# What Does a HicB-Family Antitoxin Want from a Minibinder?

The target is a type II toxin-antitoxin system HicB family antitoxin from Alphaproteobacteria.

Target sequence: MLDYYVALIHKEAGSDYGVMFPDFPGCISVGATYEEAISMGTEALALHVAGMIADGAAVPAPRSLEAIKAAGEDWIDWENAIVTVIPLLPIAQGKPQATNLSLDTGLVEAVDQYAQRAGLTRSAAFTEGARLLMQTRPAGKVDLPVRNKKSAKRAN

Starting binder, the first incumbent: ETKEEIKEFIKELKKILKKHAKRFEDNKKILEEAIEEALEEDFDSLEEVLDFLVDYAKEEAESYSQLIDLLQGIRFLFGMAGYKVDNIYDYLR

Backbone model:
């Protein structure tokens, strides 16, 4: 199960979407569209946490929106914020390990053809596909009070 | 870009940083100083401005986590000013 952290997204006329994380002061991202802001925010969060781990710092547990608001931290900009949650994805840094999978042969052939055109190995294609799936998969229910509440089951 | 256009871009970075100061938290000071020093320099391209700010961040960062945040902050400023930075993470090497 992935940990999901509250993110605030701001958009003003004529600007890109900005992303900030109340649990991670200074973790910032930007995207030209809402979808890009989510994607780039997900990457920014993963890198920020990797940096904390490399520094030997403890990674804070996700706070609920309610707890974050109750803390009253002045640096958090709530004005016109789109409130969402973004998953902390693991950054795989391990050694390759042979793994046996039972897969549809037609899918494997399609992946091989794609991988050849893209300059990827079969393993790289499957690895990237899995990473993208985890980045885009709905994180489960988001029970956050937002300005325009979206179904938590369809957040992102 | 002309040198005048580059200087105006750097001034726009300053304006954007001021407007969004809260989200930068402690990193605001480092980025403000970097931008002020950039205004005193002559650049031939926006990529040179980017390199200058990144070098400043590398020198001033007190931790790897702060460096990552500063680089993301620089990407934020450039993006909001209309210049997309695709390779900011290459500077982590």
């Amino acid at each position: 199960m992935l940990d999901y952290y509250v993110a605030l997204i701001h958009k003003e006329a004529g600007s890109d979407y900005g992303v900030m994380f109340p649990d991670f002061p200074g973790c910032i991202s930007v995207g030209a569209t809402y979808e890009e802001a989510i994607s780039m925010g997900t990457e920014a969060l993963a890198l920020h946490v990797a940096g904390m781990i490399a520094d030997g710092a403890a990674v804070p547990a996700p706070r609920s929106l309610e707890a974050i608001k109750a803390a009253g931290e002045d640096w958090i900009d709530w004005e016109n914020a789109i409130v969402t949650v973004i998953p902390l994805l693991p950054i795989a840094q391990g050694k390759p390990q042979a793994t046996n999978l039972s897969l549809d042969t037609g899918l494997v052939e399609a992946v091989d053809q794609y991988a050849q055109r893209a300059g990827l190995t079969r393993s790289a294609a499957f690895t990237e596909g899995a990473r993208l799936l985890m980045q885009t998969r709905p994180a489960g229910k988001v029970d956050l009070p937002v300005r325009n509440k979206k179904s938590a089951k369809r957040a992102n | 870009e002309t040198k005048e256009e580059i200087k105006e871009f750097i001034k726009e970075l300053k304006k954007i940083l001021k407007k969004h100061a809260k989200r930068f938290e402690d990193n605001k000071k480092i980025l403000e100083e970097a931008i002020e020093e950039a205004l005193e320099e002559d650049f031939d391209s926006l990529e040179e401005v980017l390199d200058f700010l990144v070098d400043y961040a590398k020198e001033e960062a007190e931790s790897y986590s702060q460096l990552i945040d500063l680089l993301q902050g620089i990407r934020f400023l450039f993006g909001m000013a209309g210049y997309k930075v695709d390779n900011i993470y290459d500077y982590l090497r």

Every structure and outcome here is computed, by predicting the complex and judging its interface, and none is measured. Each trial mutates the incumbent, which is replaced only by a design predicted to be better.

## Trial 1

Is Arg23Trp + Ile68Val + Gly73Gln, all on the binder's helices, likely to be harmful to binding?

No, likely beneficial: the prediction is plainly better, and all three mutations carry forward. Arg23 hydrogen-bonds to the target's His10 and packs on Ile28. Trp23 gives up that hydrogen bond but covers His10, Gly18, Met20 and Ile28. Gln73 hydrogen-bonds to the backbone of Gly26 and packs on Ile28, where Gly73 has no steady contact. Val68 still packs on Leu47. The broad aromatic surface of Trp23 probably helps, though the trial doesn't separate the three.

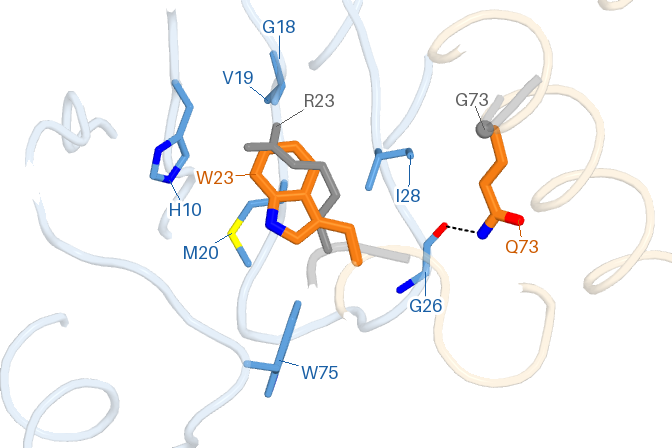
Arg23Trp and Gly73Gln beside target residues His10, Gly18, Met20, Gly26 and Ile28, with the old side chains gray, the new ones orange and the target's residues blue. Each close-up shows one of several predicted models, with close polar atoms joined by dashes; the text counts only contacts that most of the models share.

## Trial 2

If Lys22Arg + Asp69Phe + Met80Glu went into the binder, would the complex with the target be more or less stable?

Less stable, by a large predicted margin. Arg22 still packs on the target's Trp75 but exchanges a salt bridge with Asp74 for a hydrogen bond to its backbone. Phe69 packs on His48 without the hydrogen bond Asp69 makes there. Met80, on helix 4, packs on Asp16 and Val30, while Glu80 makes only light contact. Placing a negative charge near Asp16 is a likely part of the problem.

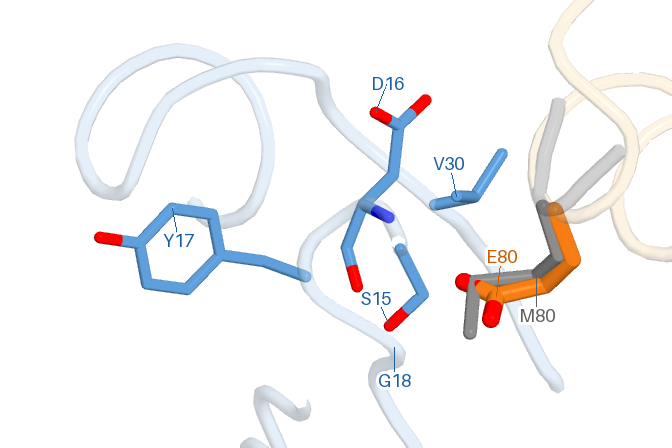
Met80Glu beside target residues Ser15, Asp16, Tyr17, Gly18 and Val30.

## Trial 3

True or false: Glu25Leu + Gln73Glu would cost the binder some of its binding to the target.

True, a plain loss of binding is predicted. In the loop after helix 1, Glu25 packs on the target's Pro25 and Gly26; Leu25 keeps only Pro25. On helix 4, Glu73 still packs on Ile28 but loses Gln73's hydrogen bond to the backbone of Gly26. That lost bond may matter, but the two mutations are not tested apart.

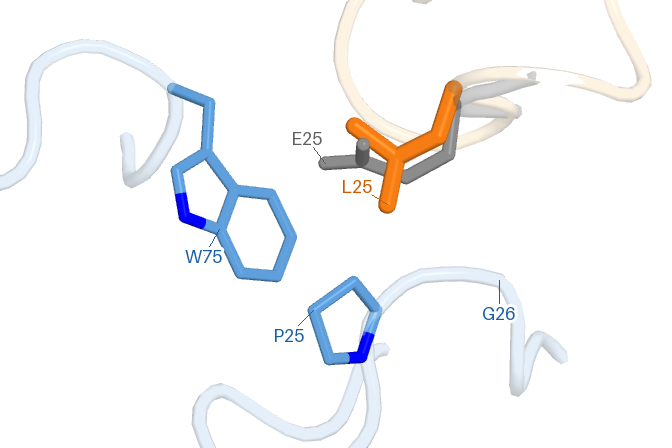
Glu25Leu beside target residues Pro25, Gly26 and Trp75.

## Trial 4

Indicate whether Lys19His + Arg75Ile + Phe76Ile + Lys84Asp raises, lowers, or preserves binding to the target.

It lowers it, and the predicted drop is large. In the incumbent, Lys19 and Lys84 form salt bridges with the target's Glu12 and Glu36. Arg75 hydrogen-bonds to Ser29 and packs on Met40, and Phe76 packs on Gly18, Ile28 and Val30. The model places none of the four replacements reliably, so their new contacts can't be read. Asp84 would probably be repelled by Glu36, since both are negative.

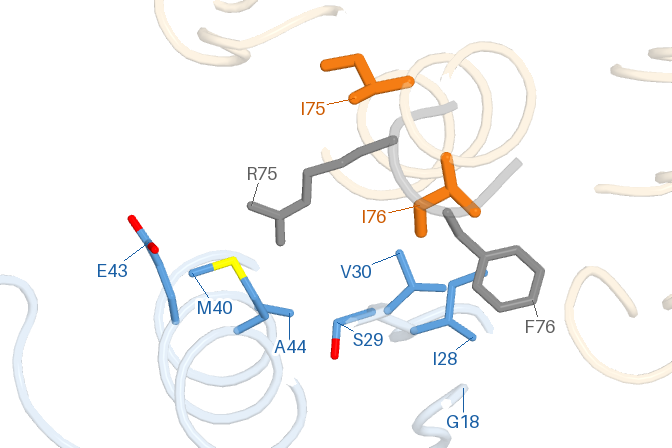
Arg75Ile and Phe76Ile beside target residues Gly18, Ile28, Ser29, Val30 and Met40.

## Trial 5

If we introduced Lys22Tyr + Trp23Tyr + Phe76Leu, should we expect the binder to improve?

No, expect a steep decline. Lys22 pairs with the target's Asp74 and packs on Trp75; Trp23 covers His10, Gly18, Met20 and Ile28; Phe76 sits against Gly18, Ile28 and Val30. Once again the new side chains have no trustworthy placement. Both Trp23Tyr and Phe76Leu shrink a hydrophobic side chain, which may weaken the packing, but no single mutation can be blamed.

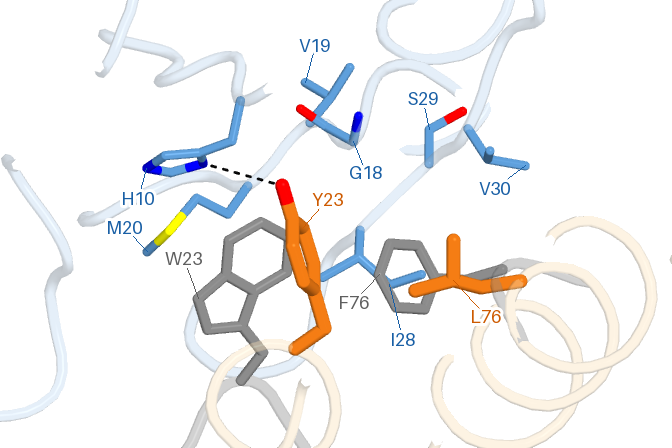
Trp23Tyr and Phe76Leu beside target residues His10, Gly18, Met20, Ile28 and Val30.

## Trial 6

Is Lys22Glu + Gln72Arg likely to be harmful to binding?

Yes, likely harmful, to a plain degree. Glu22 still packs on the target's Trp75 but cannot form a salt bridge with Asp74, as both are negative. Arg72 packs on Ala44 without Gln72's hydrogen bond to that residue's backbone. The whole binder also shifts in the model: Trp23 gains Trp75 but leaves Gly18, and Ser63 and Tyr64 lose their contacts with Asp55 and Gly51. The charge reversal at 22 is a plausible cause, not an isolated one.

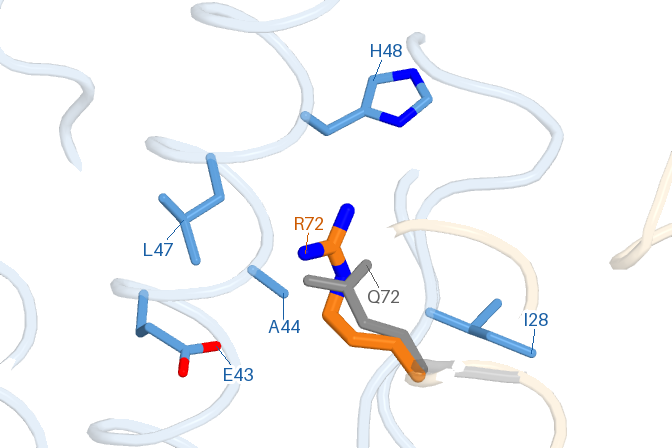
Gln72Arg beside target residues Ile28, Glu43, Ala44, Leu47 and His48, with the old binder laid onto the new pose.

## Trial 7

If Lys22Arg + Gln72Ser went into the binder, would the complex with the target be more or less stable?

More stable, by a plain predicted margin, so both mutations join the incumbent. Arg22 keeps the salt bridge with the target's Asp74 and the packing on Trp75. Ser72 gives up Gln72's hydrogen bond to the backbone of Ala44 and only brushes Ile28 and Ala44. These contacts do not account for the gain.

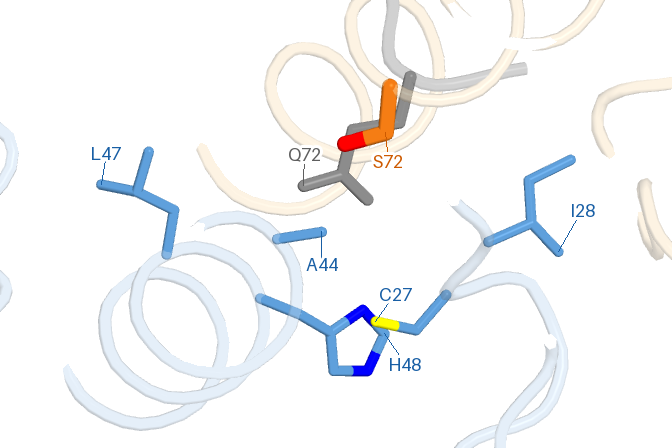
Gln72Ser beside target residues Cys27, Ile28, Ala44, Leu47 and His48.

## Trial 8

True or false: Arg22Met + Tyr64Phe + Val68Leu + Gln73Val would cost the binder some of its binding to the target.

True, and much of the binding is predicted to go. Met22 touches the target's Asp74 and Trp75 but has no charge to pair with Asp74. Val73 loses the hydrogen bond to Gly26's backbone. Leu68 meets Leu47 only lightly, where Val68 packs on it, and Phe64 stays on Gly51. Losing polar partners at 22 and 73 probably contributes.

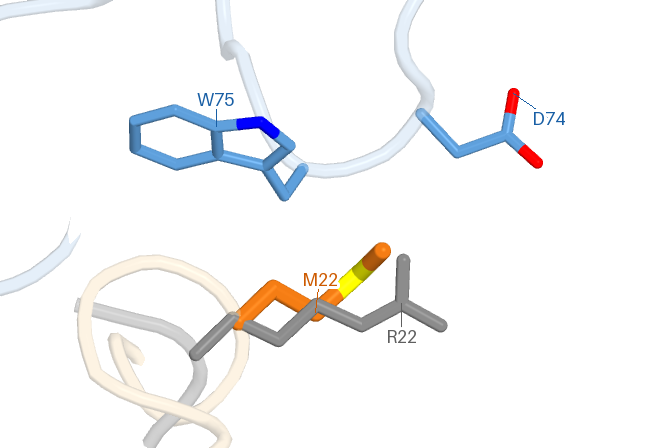
Arg22Met beside target residues Asp74 and Trp75.

## Trial 9

Indicate whether Tyr64Arg + Met80Lys + Val85Leu raises, lowers, or preserves binding to the target.

It preserves it, by prediction, and with no gain the mutations are not carried forward. Arg64, at the start of helix 4, packs on the target's Gly51 and Ala54, and its backbone hydrogen-bonds to Asp55. Lys80 swaps Met80's packing on Asp16 and Val30 for a hydrogen bond to Asp16's backbone. Leu85, like Val85, only grazes Met40. Gains and losses may simply offset.

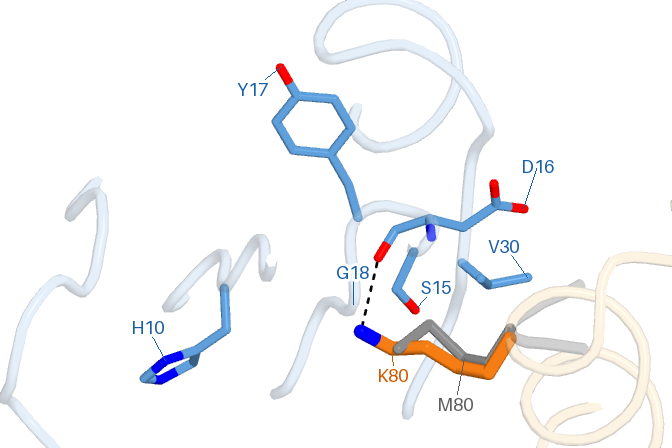
Met80Lys beside target residues His10, Ser15, Asp16, Gly18 and Val30.

## Trial 10

If we introduced Phe24Arg + Val85Arg, should we expect the binder to improve?

No, expect a large decline. Phe24, on helix 1, packs on the target's Ile28; Arg24 turns up against Pro25 and Gly26 instead. Neighboring Trp23 loses His10, Gly18 and Met20. Arg85 has no steady contact, and Val85 had little to lose. A charged side chain is probably a poor substitute for Phe24 beside Ile28.

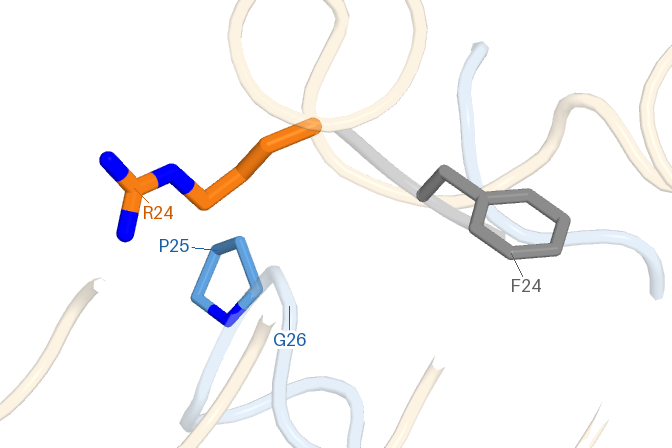
Phe24Arg beside target residues Pro25 and Gly26, with the old binder laid onto the new pose.

## Trial 11

Is Ser65Trp + Phe76Thr + Tyr89Met likely to be harmful to binding?

Yes, likely very harmful. Ser65 packs on the target's Gly51, with a backbone hydrogen bond to Asp55. Trp65 loses that bond while spreading over Leu47, Ala50, Gly51 and Ala54, and the binder's pose shifts. Thr76 no longer reaches Gly18, and Met89 loses Tyr89's packing on Glu43 and Leu47. The bulk of Trp65 may push the helix out of place.

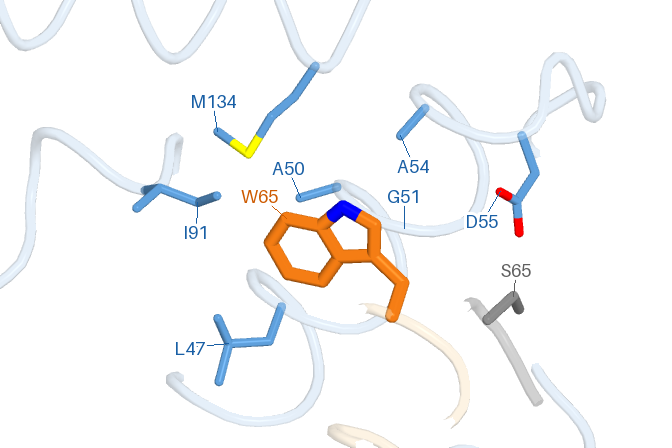
Ser65Trp beside target residues Leu47, Ala50, Gly51, Ala54 and Asp55.

## Trial 12

If Lys58Asp + Arg75Asn went into the binder, would the complex with the target be more or less stable?

Less stable, to a plain degree in the prediction. Position 58, on helix 3, has no steady target contact before or after. Arg75 forms a salt bridge with the target's Glu43 and hydrogen-bonds to Ser29 and to Met40's backbone; Asn75 merely skims Val30 and Met40. The shorter, uncharged Asn75 is the likelier cause.

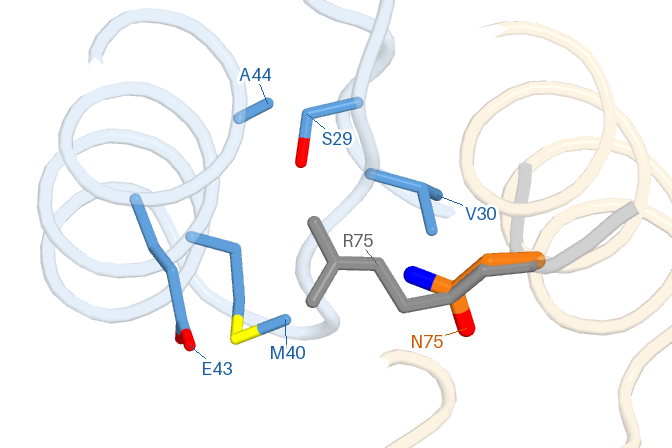
Arg75Asn beside target residues Ser29, Val30, Met40, Glu43 and Ala44.

## Trial 13

True or false: Lys19Glu + Glu25Pro + Phe76Ala would cost the binder some of its binding to the target.

True, with a large predicted loss. Glu19 loses the salt bridge with the target's Glu12, which now faces a like charge. Pro25 keeps the target's Pro25 but not Gly26. Ala76 holds on to Ile28 alone, without Gly18 and Val30. Lost charge pairing and lost hydrophobic bulk may both contribute.

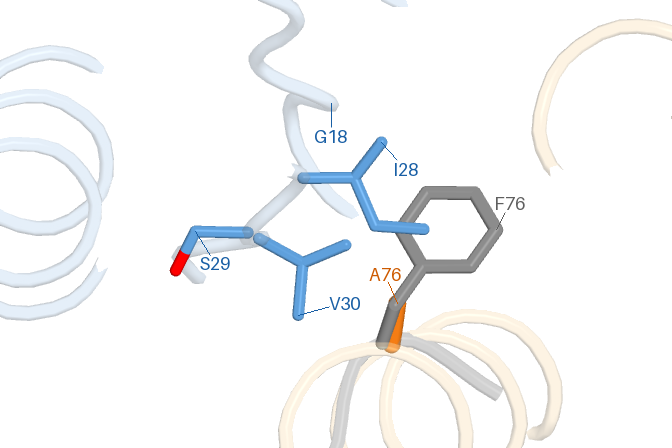
Phe76Ala beside target residues Gly18, Ile28, Ser29 and Val30.

## Trial 14

Indicate whether Val54Ala + Tyr64Arg + Asp86Val + Asp90Glu raises, lowers, or preserves binding to the target.

It raises it, by a plain predicted margin, and all four mutations carry forward. Arg64 adds packing on the target's Ala54 and a backbone hydrogen bond to Asp55, while keeping Gly51. Positions 54, 86 and 90 have no steady target contact before or after. Arg64's added contacts may help, but the contacts cannot show what the other three contribute.

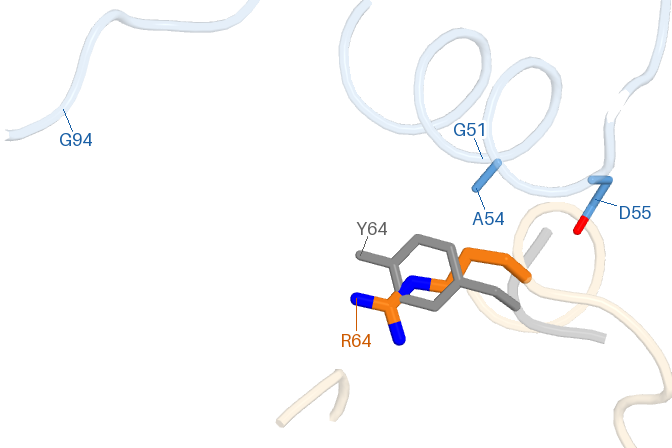
Tyr64Arg beside target residues Gly51, Ala54 and Asp55.

## Trial 15

If we introduced Asp69Gly + Ser72Pro, should we expect the binder to improve?

No, expect a large decline. Asp69 hydrogen-bonds to the target's His48 and packs on Gly26; Gly69 has no side chain to do either and only skims Gly26. Pro72 touches Ile28 and Ala44 as lightly as Ser72 does. Both glycine and proline tend to destabilize helices, so helix 4 itself may suffer.

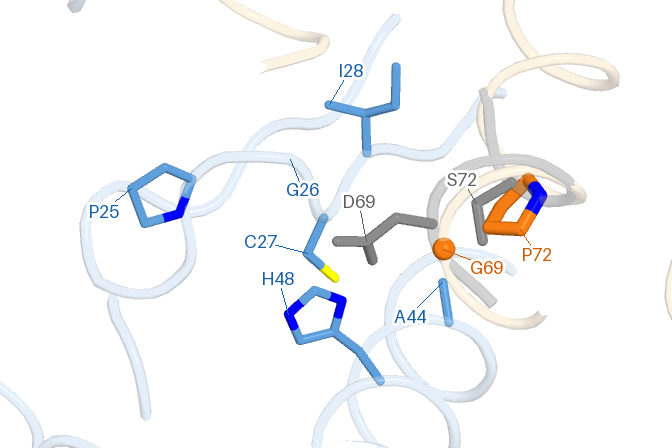
Asp69Gly and Ser72Pro beside target residues Gly26, Ile28, Ala44 and His48.

## Trial 16

Is Asp69Met + Phe76Lys likely to be harmful to binding?

Yes, likely very harmful. Met69 packs on the target's Gly26 and His48 but loses the hydrogen bond to His48. Lys76 keeps Ile28 and Val30 but not Gly18. Nearby, Arg22 leaves Trp75 and pairs with Glu12, which Lys19 gives up. A charged side chain probably suits the hydrophobic ground at 76 poorly.

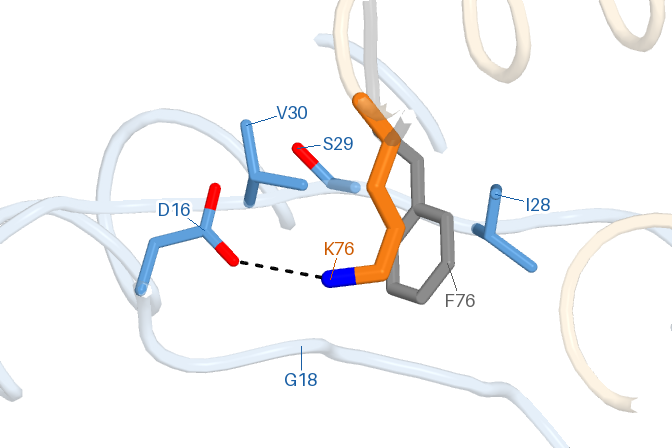
Phe76Lys beside target residues Asp16, Gly18, Ile28, Ser29 and Val30.

## Which design stands at the end?

The incumbent from Trial 14 is the overall best, predicted to be far better than the start. It carries Lys22Arg, Arg23Trp, Val54Ala, Tyr64Arg, Ile68Val, Gln72Ser, Gly73Gln, Asp86Val and Asp90Glu.

Final binder sequence: ETKEEIKEFIKELKKILKKHARWFEDNKKILEEAIEEALEEDFDSLEEVLDFLADYAKEEAESRSQLVDLLSQIRFLFGMAGYKVVNIYEYLR

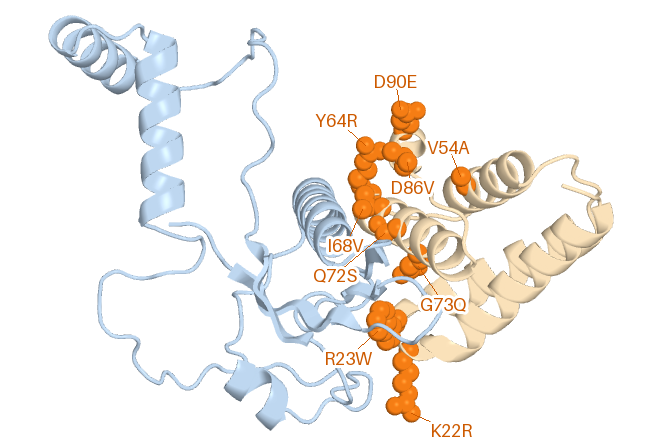
The whole final complex, with the target pale blue, the binder pale orange and the side chains that differ from the start shown as orange spheres.

## What does this target want from a binder?

The predictions favor large aromatics over the target's strand surface around Gly18, Ile28 and Val30: Trp23, Phe24 and Phe76. Every replacement tried at 76 (Ile, Leu, Thr, Ala, Lys) comes in a trial with a large predicted loss, though always alongside other mutations.

Around that patch, they favor positive charge facing the target's acids: Lys19 toward Glu12, Arg22 toward Asp74, Arg75 toward Glu43 and Lys84 toward Glu36. Negative replacements at 19, 22 and 84 all fall in losing trials, as do the uncharged ones at 22 and 75.

On helix 4, Asp69 suits His48, and Gln73 suits the backbone of Gly26; no substitute tried at either position does well. Position 64 accepts Arg, and 72 is best kept small, but not as proline. Ser65 also looks worth keeping, since Trp65 comes with a shifted pose.

What to avoid, then, is negative charge near the target's acids, shrunken or charged side chains in the aromatic patch, and helix-breaking residues on helix 4. Most mutations were tried in groups, so these are leanings of the predictions, not proven rules.